Nanobody mutations against Babesia glutaredoxin-1

The target is glutaredoxin-1 from Babesia: METAEISAWINDHLAKSKVVVFSRSTCPYCVKASGILMGEAPSDVTIVDLDDNPNRPAIMEYFRETTGAATVPRVFIGGKFYGDCSKTVSTLQSGELRKALQNAGCHLK

The starting nanobody, numbered sequentially along its chain, is: QVQLVESGGGLVQAEGSLRLSCLVSGDTSGFLLLGWYRQAPGKQREFVARIFWNDGIDYADSVRGRFTISKDNSKKTLYLQMGSLQPEDTAVYYCRLWSKDNYWGQGTQVTVSS

This is the structural model for those sequences.
Amino acid sequence: METAEISAWINDHLAKSKVVVFSRSTCPYCVKASGILMGEAPSDVTIVDLDDNPNRPAIMEYFRETTGAATVPRVFIGGKFYGDCSKTVSTLQSGELRKALQNAGCHLK
Amino acid sequence: QVQLVESGGGLVQAEGSLRLSCLVSGDTSGFLLLGWYRQAPGKQREFVARIFWNDGIDYADSVRGRFTISKDNSKKTLYLQMGSLQPEDTAVYYCRLWSKDNYWGQGTQVTVSS
């Protein structure tokens, strides 16, 4: 899949949900980040599993170029890259996560 | 050691309902995720529904509005209430626990006839 097609595919997901987590089901950090976000704004979170996506290598390379790492989770809030699991955990604890979710228009629990 | 035992599967008519149960035994300290997955003949296992440790709930789009996941901590049981069943819901349904490791049950067959 071409870079433009990968970008379009990612942006389509980002347009459909205020919070998008690109994830793999075998990744404990993905489960933790997803659980945090589902606890804060359950109606606004989409978890995109890459487990069986044949384009996963190209998607991960795209993330490396655009977000700085070819790792999961990749958390997007309001269509913008937010961070990984570490960022999600630390900003939950500081209260910055809830502010970011509010700014994106999420319905908070 | 952790064990997951599914039950409640069977044959049901289209538009019917079933409730699946998953009894969880053993050390579940630090669990992150409990969920249901399914595998239809000739297909890969797919996500159905999951509950995170903080009670966050996620559903696959194909079952949203028709299936309800829940748990009863006192009975150590995960449930899947399946309504408005269609033939394409026919699959082996698996219970999953993620804690220190990833655990799966043996599965229970659900067959939906037209």

All structures and outcomes here are computed predictions about the interface, not measurements.

1. The starting nanobody is the first reference, and its CDR2 residue R50 only grazes the target's I47 and D49. What does R50Y do? Predicted affinity decreases sharply. The variant has no reliable pose, and such faint original contacts do not explain so large a loss.

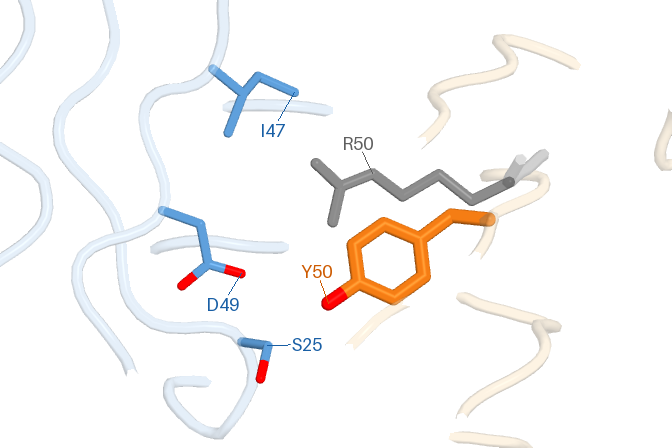
R50Y near target residues S25, I47 and D49, with the old side chain gray, the new one orange and the target's residues blue. Dashes in these pictures mark polar contacts in a single prediction; the description keeps to bonds found in a majority of the models.

2. How does R50N, a shorter polar side chain at the same position, compare with the reference? It is predicted to bind far more weakly, with no dependable placement on the target. Both replacements remove a positive charge near the target's acidic D49, which may matter even without a salt bridge.

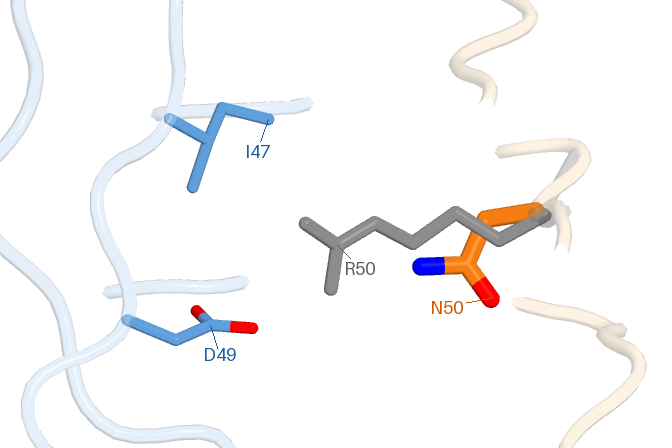
R50N overlaid on the reference pose, near target residues I47 and D49.

3. In CDR1, the nanobody's L33 rests against V31 on a target helix. What follows from L33F? The mutation is computed to be strongly unfavorable, and the complex cannot be modelled with confidence. Phenylalanine is also hydrophobic, but its rigid ring may need more room than this spot offers.

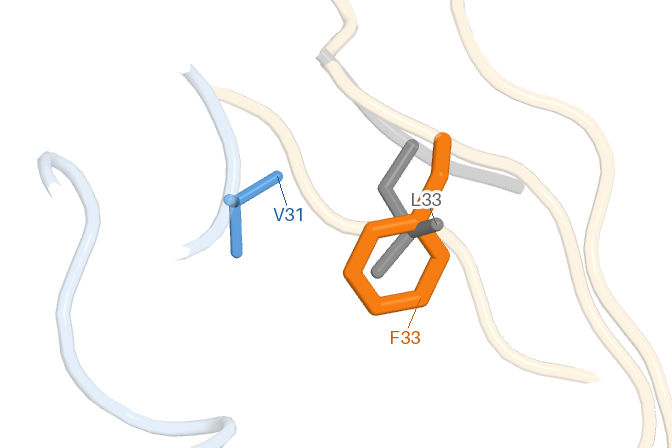
L33F beside the target's V31.

4. The nanobody's N54 in CDR2 and R96 in CDR3 hydrogen-bond to the target backbone at G35 and S25, respectively. What is the effect of N54D/R96Y? Predicted affinity falls steeply, and no trustworthy pose emerges. Aspartate lacks asparagine's donor group and tyrosine cannot mimic arginine's, so both bonds may be at risk, but the loss cannot be assigned to either mutation.

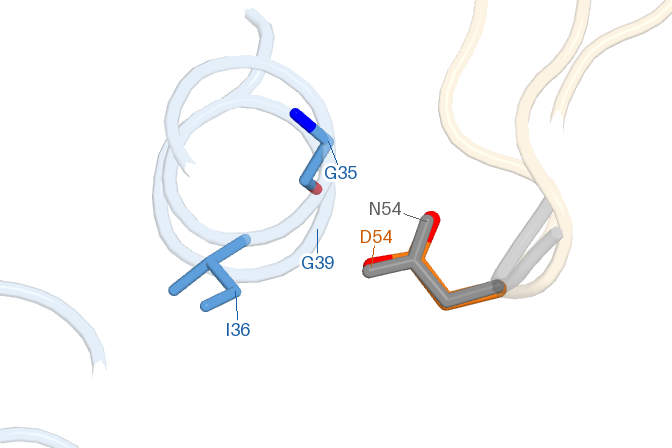
N54D overlaid on the reference pose, near target residues G35, I36 and G39.

5. F52 in CDR2 lies across the target's V31, S34, G35 and M38 on the helix and I47 on a strand. How does F52I fare? Much weaker binding is predicted, with the pose left uncertain. A branched aliphatic side chain probably cannot cover this patch as a flat ring does.

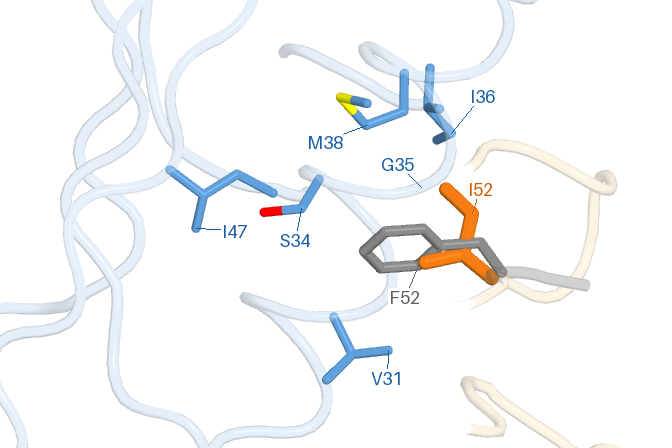
F52I overlaid on the reference pose, among target residues V31, S34, G35, M38 and I47.

6. What happens with R50F, which puts a nonpolar ring where arginine brushes the target's I47 and D49? This is computed to be highly unfavorable and yields no convincing pose. Aromatic and small polar replacements fare alike, suggesting that arginine's charge or a structural role within the nanobody matters.

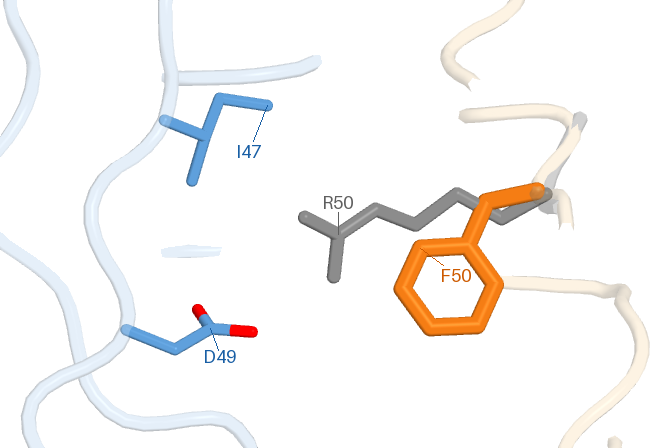
R50F overlaid on the reference pose, near target residues I47 and D49.

7. F52A trims the ring that spans the target's helix and I47 to a methyl group. What is the result? Predicted affinity drops greatly, and the nanobody's placement becomes unreliable. Alanine would presumably leave most of that surface uncovered.

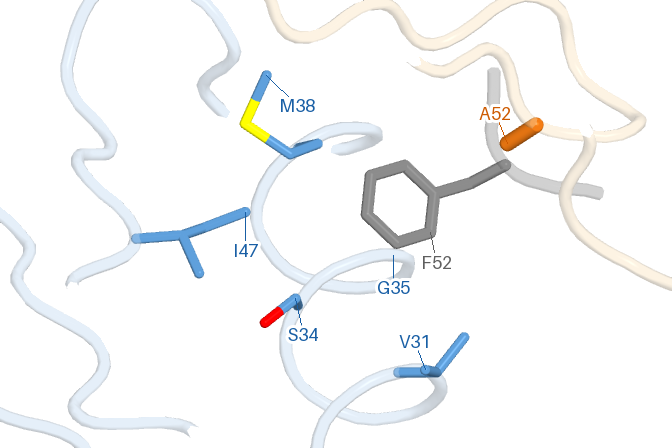
F52A overlaid on the reference pose, among target residues V31, S34, G35, M38 and I47.

8. The nanobody's W53, in CDR2, leans on K32, G35 and I36 of the target helix. How does W53D change things? The variant is predicted to bind far more weakly and has no secure pose. Aspartate could in principle pair with K32, but in this reference that apparently does not make up for losing the large ring.

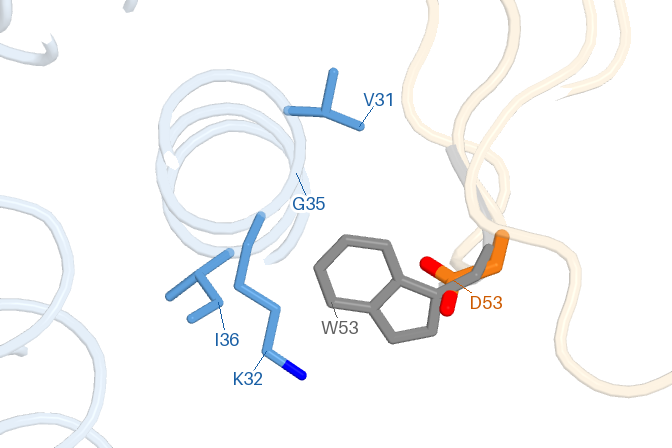
W53D near target residues V31, K32, G35 and I36.

9. W98 in CDR3 covers the target's S25, T26, C27 and P28, leading into the helix. What does W98D bring? A large decrease in affinity is predicted, without a credible pose. A small charged group is probably a poor substitute for a broad ring against these uncharged residues.

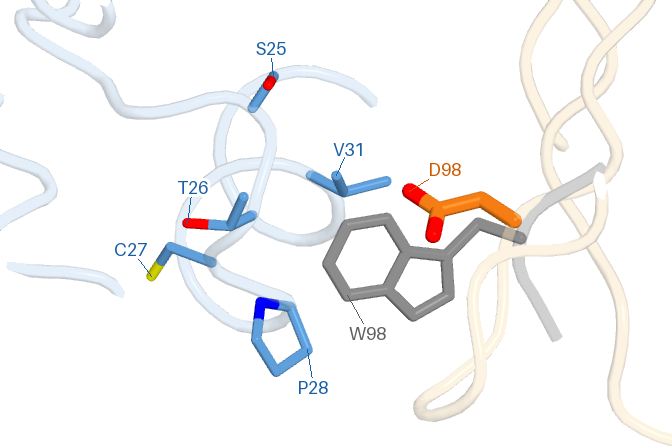
W98D overlaid on the reference pose, near target residues S25 to P28 and V31.

10. D58 in CDR2 sits against the target's M38. What comes of D58E, which keeps the charge and adds one methylene? It is computed to be very unfavorable, and no pose can be trusted. The longer side chain may fit poorly, though this one contact does not account for the size of the effect.

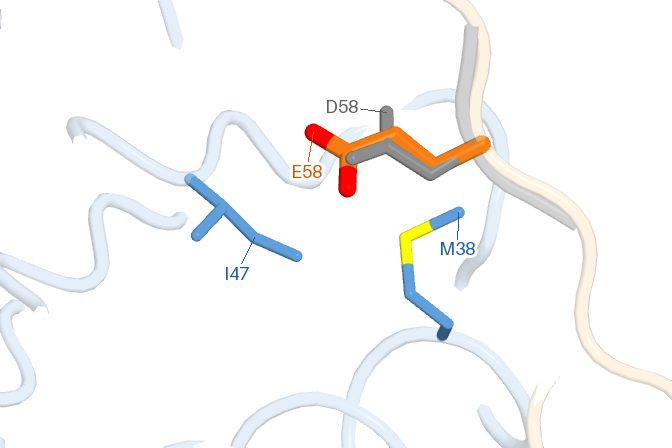
D58E near target residues M38 and I47.

11. G56, also in CDR2, makes only glancing contact with the target's M38. How does G56A perform? Predicted affinity increases greatly, and this variant becomes the reference. A56 now packs against M38. Its methyl group probably fills a small gap beside the hydrophobic methionine, and it may also steady the loop.

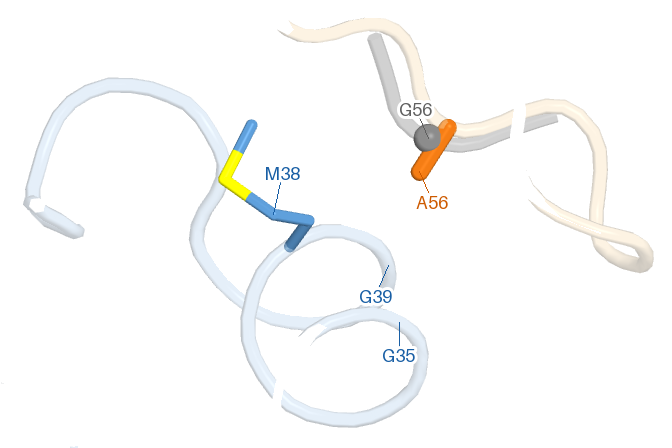
G56A near target residues G35, M38 and G39.

12. In this reference, the nanobody's F52 contacts the target's V31, S34, G35 and I47, while N54 bonds to the backbone of G35. What does F52H/N54E do? The pair is predicted to bind much more weakly, with no well-defined pose. Histidine is more polar than phenylalanine and glutamate lacks the amide donor, so either or both could be responsible.

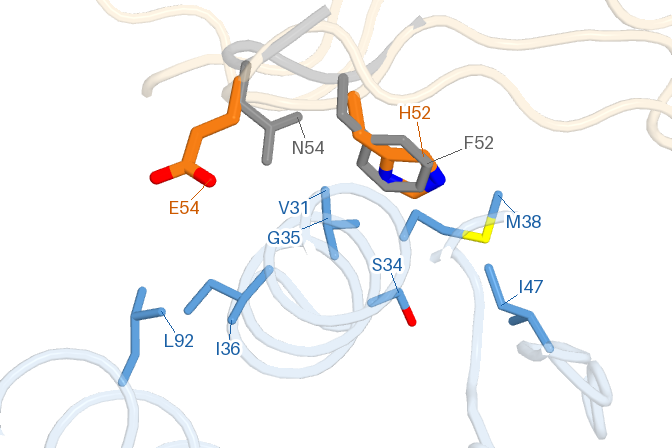
F52H/N54E overlaid on the reference pose, near target residues V31, S34, G35, I36, M38 and I47.

13. The nanobody's W53 still packs against the target's K32, G35 and I36. What is the outcome of W53Q? Predicted affinity decreases markedly, and the pose is in doubt. Glutamine likely gives up the ring's packing while offering no charge to pair with K32.

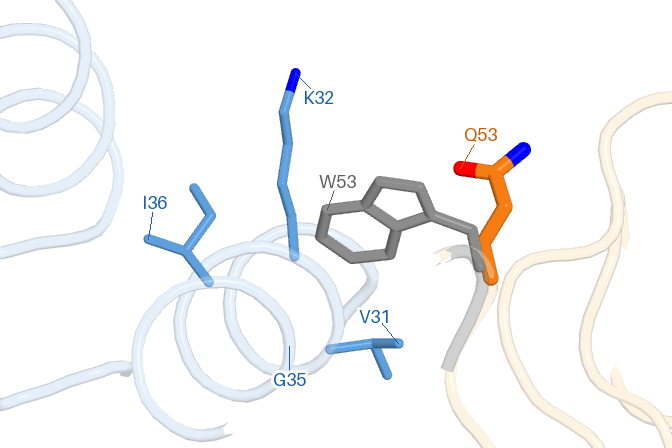
W53Q near target residues V31, K32, G35 and I36.

14. What about L33A, which shortens the CDR1 leucine that touches the target's V31? The mutation is computed to be favorable and joins G56A in the reference. A33 hardly reaches V31, but CDR3 adjusts. R96 gains a hydrogen bond to the target's S25, while W98 bonds to the S25 backbone and trades its packing on T26 and P28 for V31. The smaller residue seems to make room for W98, consistent with the result for bulky phenylalanine.

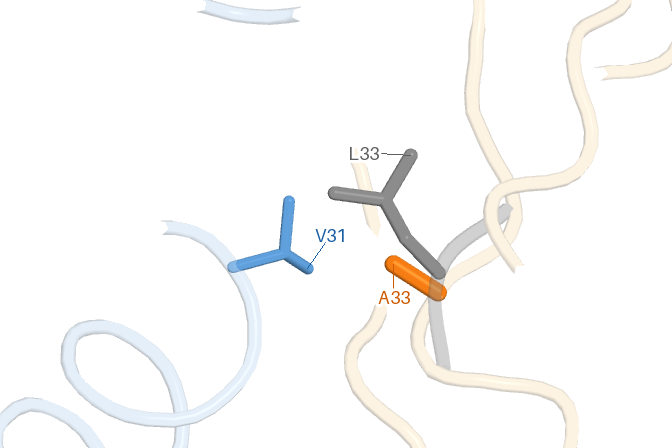
L33A beside the target's V31.

15. The nanobody's W53 lies against the target's K32, G35 and I36, and N102 in CDR3 skims S25 and T26. How does W53D/N102D compare with the reference? It is predicted to bind more tightly, and both mutations are carried forward. D53 forms a salt bridge with K32, while D102 only brushes T26. The salt bridge is a plausible contributor, but neither mutation is tested alone in this reference. Since W53D is strongly unfavorable in the starting design's predictions, its effect apparently depends on G56A, L33A, N102D or some combination.

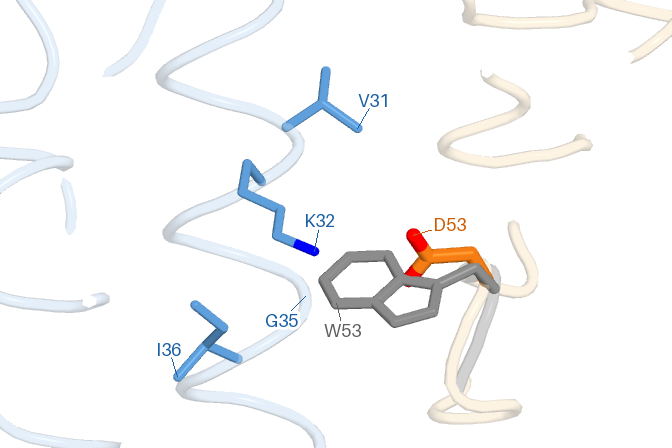
W53D near target residues V31, K32, G35 and I36.

16. The nanobody's D53 now pairs with the target's K32. What does D53E do? Predicted affinity is essentially unchanged, so the reference keeps D53. E53 makes the same salt bridge, probably because the flexible lysine can meet either length of acidic side chain.

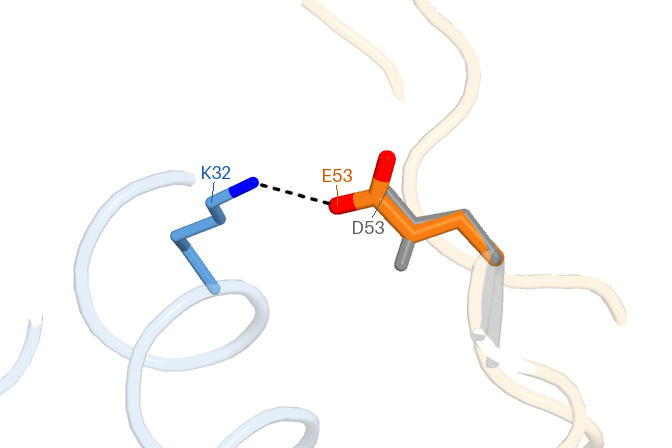
D53E beside the target's K32.

The best design carries L33A/W53D/G56A/N102D, has a confidently modelled interface and is predicted to bind far more tightly than the start: QVQLVESGGGLVQAEGSLRLSCLVSGDTSGFLALGWYRQAPGKQREFVARIFDNDAIDYADSVRGRFTISKDNSKKTLYLQMGSLQPEDTAVYYCRLWSKDDYWGQGTQVTVSS

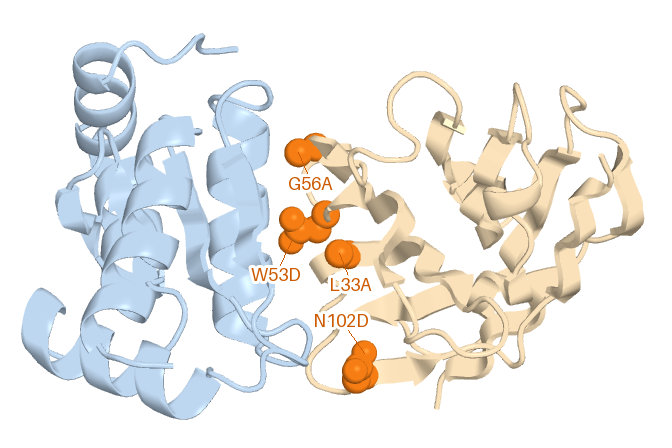
The final complex, with the target pale blue, the nanobody pale orange and the side chains that differ from the start as orange spheres.

The predictions favor a binder that covers the target's helix from P28 to M38 and holds the nearby S25. On the helix, they favor phenylalanine at nanobody position 52 over V31, S34, G35 and M38, and alanine at 56 alongside D58 against M38. N54 supplies a hydrogen bond to the G35 backbone. R96 and W98 both bond to S25, and a small residue at 33 appears to let W98 reach V31. N54 and R96 are changed only in paired mutations, so their individual importance is uncertain. The nanobody's L32, on P28 and V31, and framework Q44, on the target's D52, add untested contacts.

Opposite K32, either acidic residue suits position 53 once A33, A56 and D102 are present, whereas replacing W53 without that full set is computed to be very costly. The predictions also argue against added bulk at 33, a smaller or aliphatic residue at 52, a longer acid at 58, aspartate at 98, and replacing R50, however light its contacts appear.